The target is a GFA family protein from Rhizobium.

Target sequence: MTTATFSGGCQCGAVRYRAERIPSNAHICHCRMCQKAAGNYFMPLGSVNELQLTITRGAPTWFKSSEVVERGFCAKCGTPLFYKTIGSKTTEIVLGALDRPDLVKPAWQSDIYAHMPWFDELPNLRAPESGDATEEEHSRYQAIRVTNHQHPDHDTQAWPPEKTT

Starting binder sequence: MTPKERKITEQALEASFDAQAFLMNYDQDIKNSGKPLSKKEAKTNQDMQDALQPLAKALKELLA

In silico complex, binder last:
Amino acid sequence: MTTATFSGGCQCGAVRYRAERIPSNAHICHCRMCQKAAGNYFMPLGSVNELQLTITRGAPTWFKSSEVVERGFCAKCGTPLFYKTIGSKTTEIVLGALDRPDLVKPAWQSDIYAHMPWFDELPNLRAPESGDATEEEHSRYQAIRVTNHQHPDHDTQAWPPEKTT
Amino acid sequence: MTPKERKITEQALEASFDAQAFLMNYDQDIKNSGKPLSKKEAKTNQDMQDALQPLAKALKELLA
């Protein structure tokens, strides 16, 4: 039986990792510290046994968020990657940084008391029609898509790519 | 290590991770149901997880 692996990393590709098993206990955390650390209204987390988590490129930078928790991130691009209770056998990975985050659905949520009071309304927000974009907006969207510096959603031998002579 | 011994060791390592994942998810699923484990049951669950980690570490070292 082949074991599925779950790769991920920061936006710029300087820090990458592999989990040899689907993260356990996948959830979203609404606590204020997770909101700050993610620059978001929540942080999606899943537990990976440290024996099954390998850093495959670079190294995260760690911020001692409290006496008991460290938070790992990429110092080059800022992507939050890890949450670790000191001494724990597991590391929490930030699920949005997985190459395939769609494969790891959160099953519950924690610290509800701190969630945004309008959080449940988010799916109902107005979204613009695709045909409403001006030609200038369309050109800008294309330029972003073509020229971005985002690492692809899979492992690479090297990144960024070497320039061909 | 022989190929048969390696295969058995790999199976034991995988089973140790399966057990740890089950124990972690079970504790959380019960807590989420509104009927958390008793203090004794929770300690037993944690004690089993804590025992499985050094076993997994030793098995992984044999495979290195």
């Amino acid at each position: 039986m082949t074991t599925a692996t779950f790769s991920g990393g920061c936006q710029c590709g300087a820090v990458r990792y592999r989990a040899e098993r689907i993260p356990s206990n996948a959830h979203i955390c609404h606590c204020r510290m997770c909101q700050k650390a993610a620059g978001n209204y929540f942080m999606p987390l899943g537990s990976v046994n440290e024996l099954q988590l390998t850093i495959t490129r670079g190294a995260p930078t760690w911020f001692k968020s409290s006496e008991v928790v460290e938070r790992g991130f990429c110092a080059k691009c800022g992507t939050p990657l890890f949450y670790k209770t000191i001494g724990s056998k597991t590391t929490e990975i930030v699920l949005g940084a997985l190459d395939r985050p769609d494969l790891v659905k959160p099953a519950w949520q924690s610290d509800i008391y701190a969630h945004m009071p309008w959080f449940d309304e988010l799916p109902n927000l107005r979204a613009p029609e695709s045909g409403d974009a001006t030609e200038e907006e369309h050109s800008r969207y294309q330029a972003i898509r073509v020229t971005n510096h985002q690492h692809p959603d899979h492992d690479t031998q090297a990144w960024p790519p070497e320039k061909t002579t | 290590m022989t190929p048969k011994e390696r295969k058995i060791t790999e199976q034991a390592l995988e089973a140790s991770f399966d057990a740890q994942a089950f124990l972690m998810n079970y504790d959380q699923d019960i807590k989420n149901s509104g009927k958390p484990l008793s203090k004794k049951e929770a300690k037993t669950n944690q004690d089993m997880q804590d025992a499985l980690q050094p076993l997994a570490k030793a098995l992984k070292e044999l495979l290195a």

All structures here are models, and the effects on binding are estimates drawn from them, untested by experiment.

## Candidate 1: E14Q

Problem: What happens when E14Q removes a charge from the binder's first helix?

Solution: Computed binding is essentially unchanged. E14 forms a salt bridge with target R21, whereas neutral Q14 hydrogen-bonds to target T3, which may compensate. Binder K57 also loses its packing against target L51. The starting design remains the current lead.

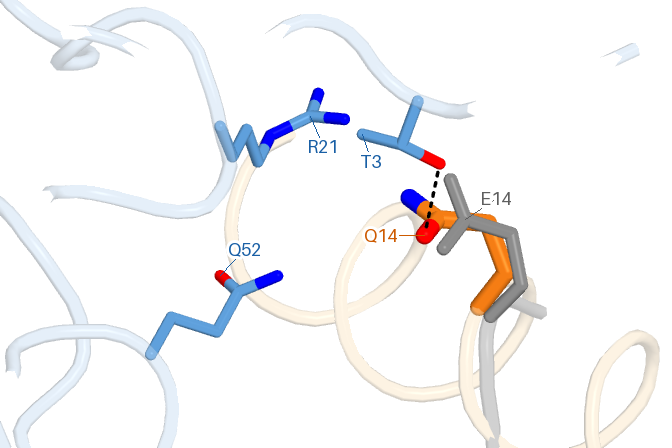
E14Q near target T3, R21 and Q52, with the old side chain gray, the new one orange and target residues blue. Throughout, dashed lines are the polar contacts of just the one model drawn; only those that persist from model to model count as bonds in the text.

## Candidate 2: M24K

Problem: How does lysine compare with methionine in the first helix, in M24K?

Solution: The candidate is predicted to bind worse, and the swap is dropped. M24 only grazes target S24, N25, S47, K89 and T90, while K24 packs against S47. That contact may not repay the cost of bringing a positive charge near target K89.

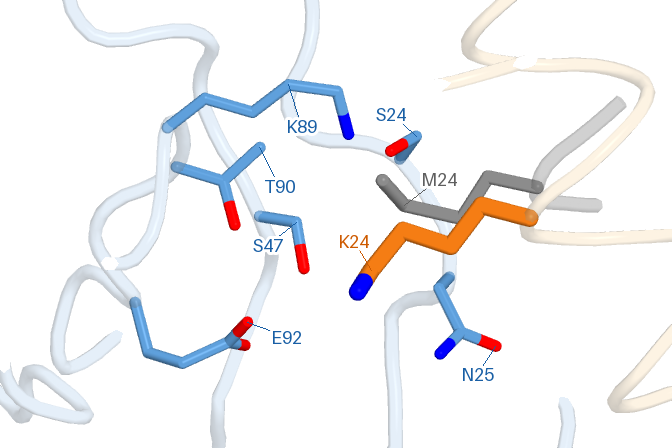
M24K among target S24, N25, S47, K89 and T90.

## Candidate 3: Q53E

Problem: What does Q53E, from amide to acid, do in the second helix?

Solution: Computed binding goes down sharply. Q53 hydrogen-bonds to target N49 and packs against L51 and K89. With E53, the binder cannot be placed reliably. Glutamate has a similar shape, but it cannot donate a hydrogen bond, and its charge may be costly to shield from water. Q53 stays.

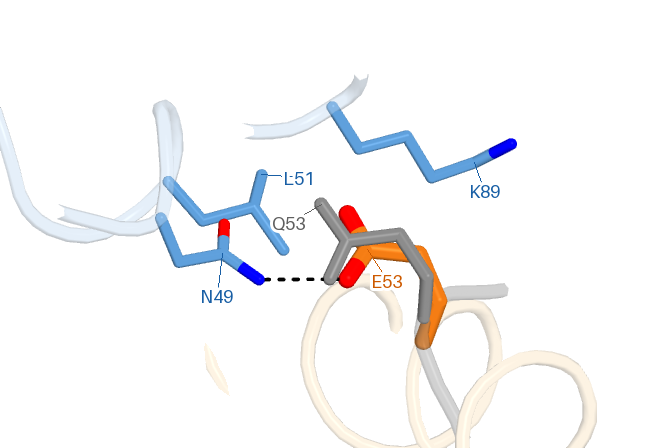
Q53E beside target N49, L51 and K89.

## Candidate 4: K60Y

Problem: How does an aromatic ring fare near the end of the second helix, in K60Y?

Solution: It is inferior by the score, so K60 stays. Lysine hydrogen-bonds to the backbone of target L51, whereas tyrosine packs against that residue. Binder K57 gains a salt bridge with target E50, but binder Q53 stops packing on L51. The original contacts appear to be worth more than their replacements.

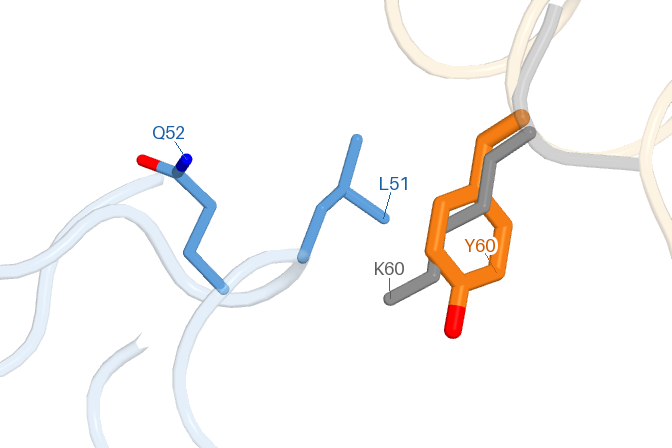
K60Y beside target L51 and Q52.

## Candidate 5: F17S

Problem: What follows when F17S puts a small polar side chain in the first helix?

Solution: The predicted effect is strongly negative. F17 packs against target N49, L51 and Q52, and with serine the model finds no convincing placement for the binder. A broad nonpolar ring probably covers this patch in a way that a short alcohol cannot. F17 stays.

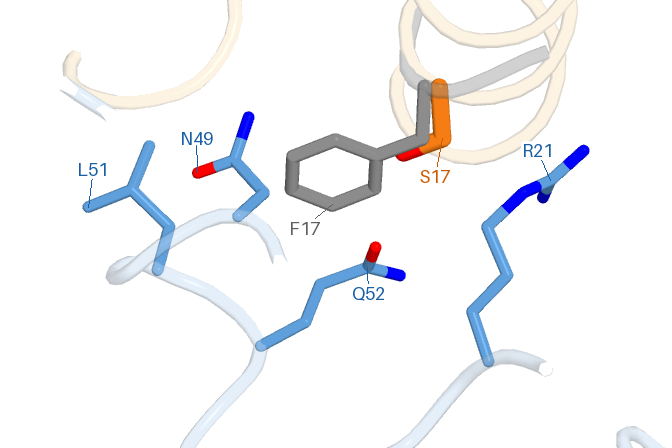
F17S, laid onto the earlier design's pose, with target R21, N49, L51 and Q52.

## Candidate 6: Q49R

Problem: What comes of adding a positive charge to the second helix with Q49R?

Solution: The score hardly moves, and the current lead stands. Binder Q49 hydrogen-bonds to target K89, while R49 makes no lasting contact with the target. Arginine is an unlikely partner for lysine, yet little is lost, suggesting that the original hydrogen bond contributes little.

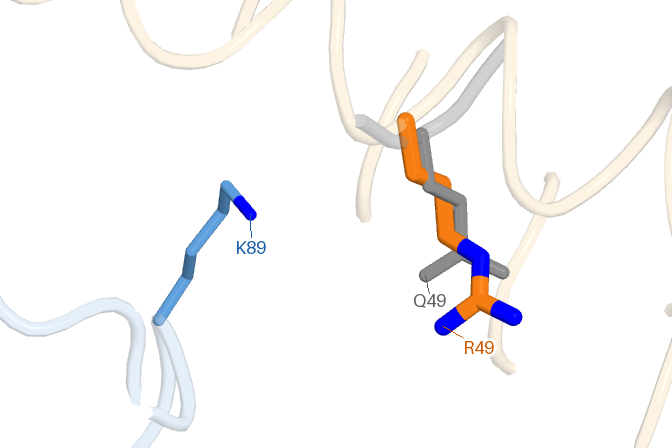
Q49R near target K89.

## Candidate 7: A56D

Problem: How does the second helix respond to aspartate in place of alanine, in A56D?

Solution: The candidate is predicted to bind far worse. A56 just brushes target L51, and D56 leaves the binding arrangement uncertain. The likely difficulty is a larger, charged group beside a nonpolar leucine, and aspartate also favors helices less than alanine does. A56 stays.

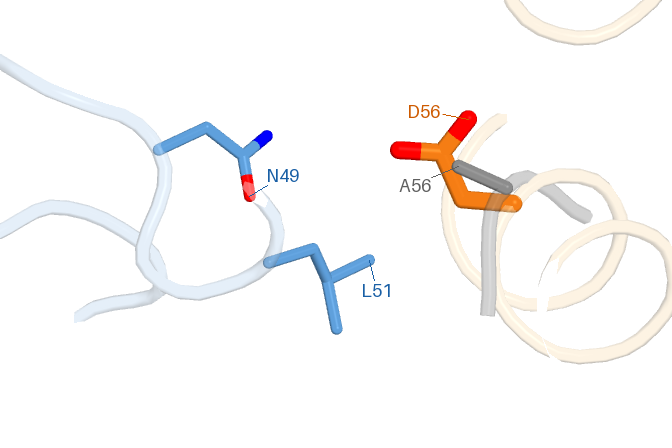
A56D, laid onto the earlier design's pose, with target N49 and L51.

## Candidate 8: Q28M

Problem: What changes when Q28M makes a first-helix side chain nonpolar?

Solution: The predicted effect is neutral, so the swap is not kept. Both Q28 and M28 pack against target N25 and W108. The two side chains are flexible and similar in length, so reach may matter more here than polarity.

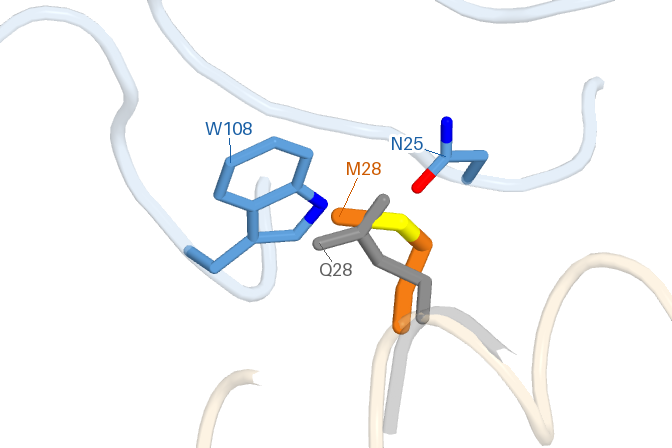
Q28M beside target N25 and W108.

## Candidate 9: Q53Y

Problem: How does tyrosine compare with glutamine in the second helix, in Q53Y?

Solution: Computed binding goes down, and Q53 again stays. Glutamine's hydrogen bond to target N49 and packing on L51 and K89 give way to a complex that cannot be modeled with confidence. With the glutamate result, this suggests that the site needs both the slim shape and the neutral amide.

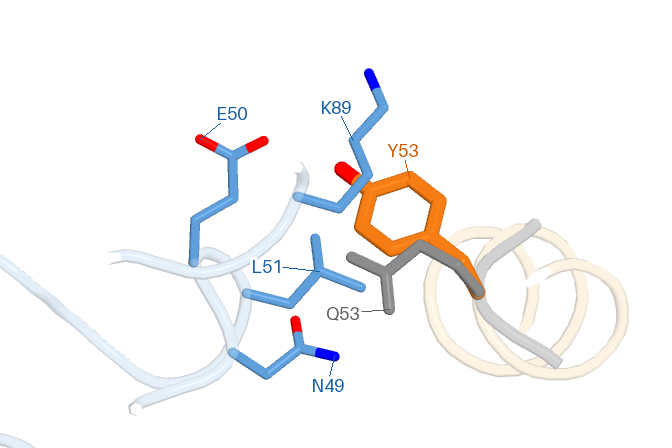
Q53Y among target N49, E50, L51 and K89.

## Candidate 10: D18E

Problem: What does lengthening an acidic side chain in the first helix, D18E, do?

Solution: The candidate is predicted to bind better and becomes the current lead. D18 forms a salt bridge with target R21, which E18 only skims, while binder M24 now packs against target T90. That packing, or glutamate's greater preference for helices, may outweigh the lost bridge.

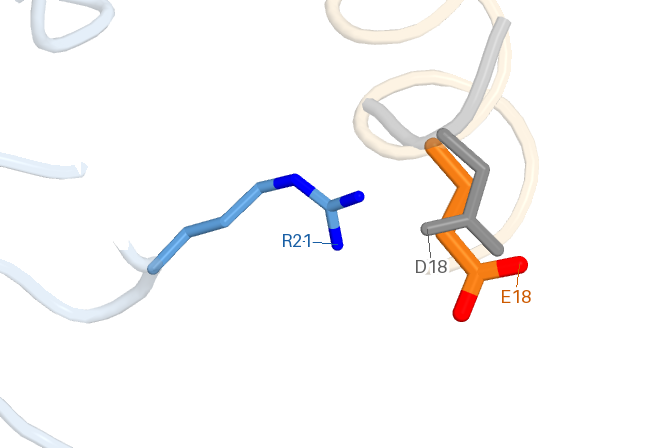
D18E near target R21.

## Candidate 11: E14Q

Problem: How does the first-helix swap E14Q behave alongside E18?

Solution: The predicted effect is negative, so E14 stays. Its salt bridge with target R21 is replaced by faint contact with target T3 and E20. Binder M24 gains packing on target S47, but binder Q20 and Q49 lose hydrogen bonds to target K89, and binder N25 stops packing on target S24. With D18 gone, R21 may depend more on E14.

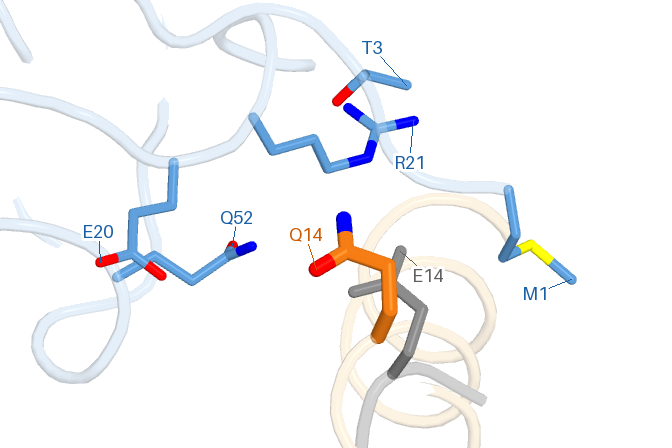
E14Q near target T3, E20, R21 and Q52.

## Candidate 12: Q20K

Problem: What happens when Q20K brings lysine into the first helix?

Solution: The candidate is inferior by the score and is set aside. In the current lead, binder Q20 hydrogen-bonds to target N49 and K89. K20 merely grazes these and T90, and binder Q49 also loses its bond to K89. Lysine cannot accept hydrogen bonds as an amide does, and it probably repels K89.

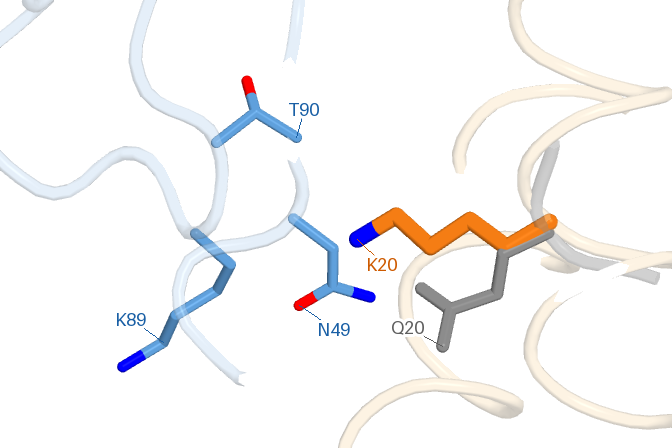
Q20K beside target N49, K89 and T90.

## Candidate 13: I30R

Problem: What is the effect of I30R, from nonpolar to charged, in the first helix?

Solution: Computed binding goes up, and the current lead now carries D18E+I30R. Neither I30 nor R30 touches the target consistently, and binder N25 loses its packing on target S24. The contacts do not explain the gain. Arginine might simply suit a position facing water.

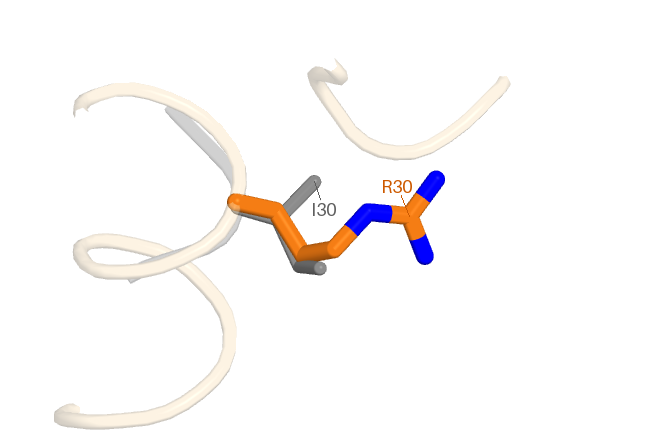
I30R, with no target residue close enough to be drawn.

## Candidate 14: E14Q

Problem: What does E14Q do when the first helix carries both E18 and R30?

Solution: The candidate is predicted to bind much worse, and E14 stays. The salt bridge to target R21 gives way to glancing contact with target T3, E20 and R21. Binder E18 gains packing on R21 and binder K60 on target L51, while binder Q20 loses its hydrogen bond to target K89.

This swap is tolerated with D18 but costly in both designs with E18, so R21 seems to need a well-placed acid. Why the penalty grows here is unclear.

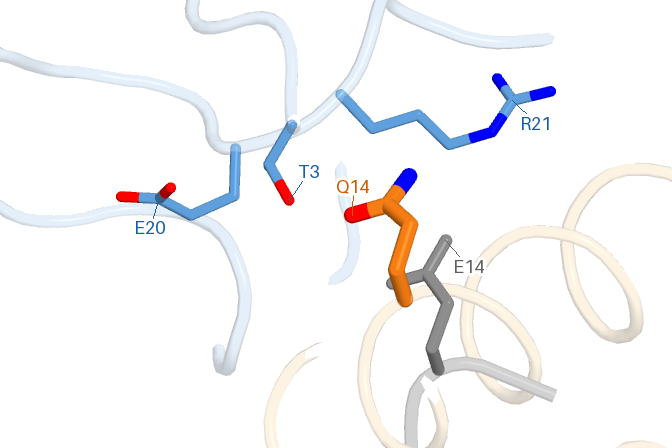
E14Q near target T3, E20 and R21.

## Candidate 15: Q49W

Problem: How does a large ring system fare in the second helix, in Q49W?

Solution: It is superior by the score, and the current lead becomes D18E+I30R+Q49W. Binder Q49 hydrogen-bonds to target K89, whereas W49 packs against K89 and T90. Binder F17 stops packing on target N49, and binder Q20 loses its bond to K89. Tryptophan's flat face can cover lysine's hydrocarbon stem and threonine's methyl group, which plausibly outweighs these losses.

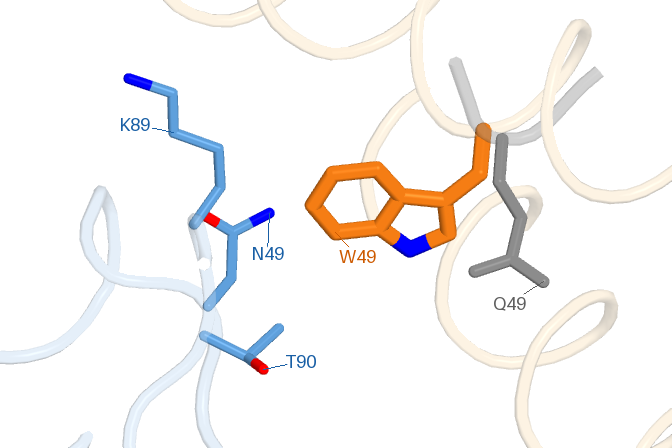
Q49W beside target N49, K89 and T90.

## Candidate 16: F17E

Problem: What follows when F17E exchanges a first-helix ring for an acid?

Solution: Computed binding goes down steeply, so F17 stays. In the current lead it packs against target L51 and Q52, while the E17 candidate has no dependable placement. As with serine, the likely cause is the loss of nonpolar bulk against L51.

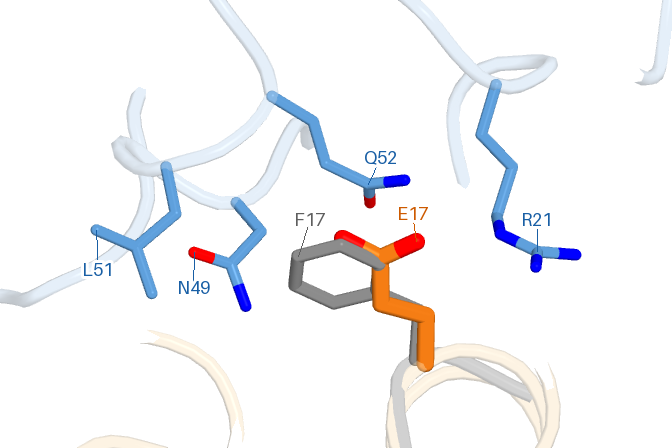
F17E, laid onto the earlier design's pose, with target R21, N49, L51 and Q52.

## Candidate 17: E18S

Problem: What happens when E18S shortens and neutralizes a first-helix side chain?

Solution: The predicted effect is negligible, and E18 is retained. Glutamate only skims target R21, whereas serine hydrogen-bonds to it. With E14 present, position 18 apparently needs no charge. Serine favors helices less than glutamate, so helix preference alone is unlikely to explain the results here.

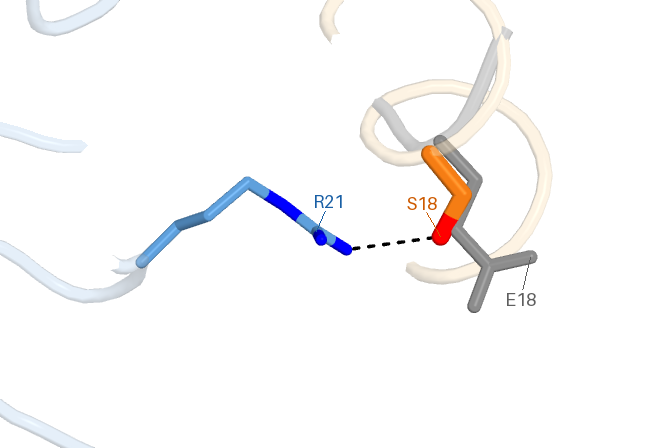
E18S near target R21.

## What the predictions favor

The best design overall is D18E+I30R+Q49W. It is predicted to bind far better than the start, with a confidently modeled interface.

Final binder sequence: MTPKERKITEQALEASFEAQAFLMNYDQDRKNSGKPLSKKEAKTNQDMWDALQPLAKALKELLA

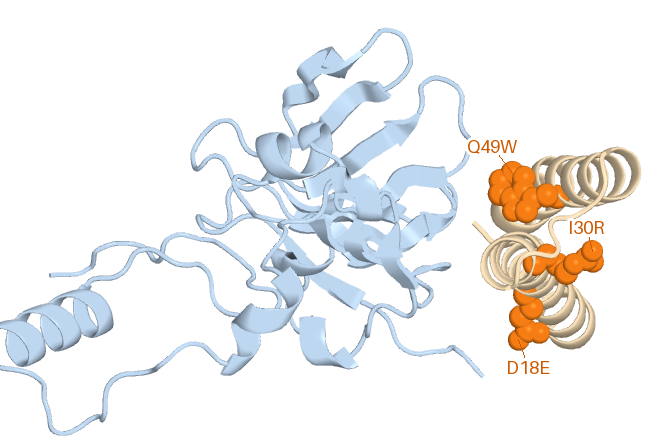
The final complex, with the target pale blue, the binder pale orange and side chains that differ from the start as orange spheres.

Around target N49, L51 and Q52, the predictions favor a large nonpolar ring at binder position 17, neutral amides at 20 and 53 to hydrogen-bond with N49, and a small nonpolar residue at 56. Binder K57 packs on L51, and lysine is preferred to tyrosine at 60, where it reaches the L51 backbone.

At target K89 and T90, they favor tryptophan at binder position 49 and methionine at 24, which packs on T90 and makes a backbone hydrogen bond with target N25. Target R21 calls for an acid at binder position 14, with glutamate or serine at 18. Binder Q28 and N32 rest against target W108, and methionine serves about equally at 28. Arginine is favored at 30 without any steady contact.

The changes to avoid, by these predictions, are serine or glutamate at binder position 17, acids at 53 or 56, tyrosine at 53, lysine at 20 or 24 near target K89, and neutralizing E14 once D18 is gone.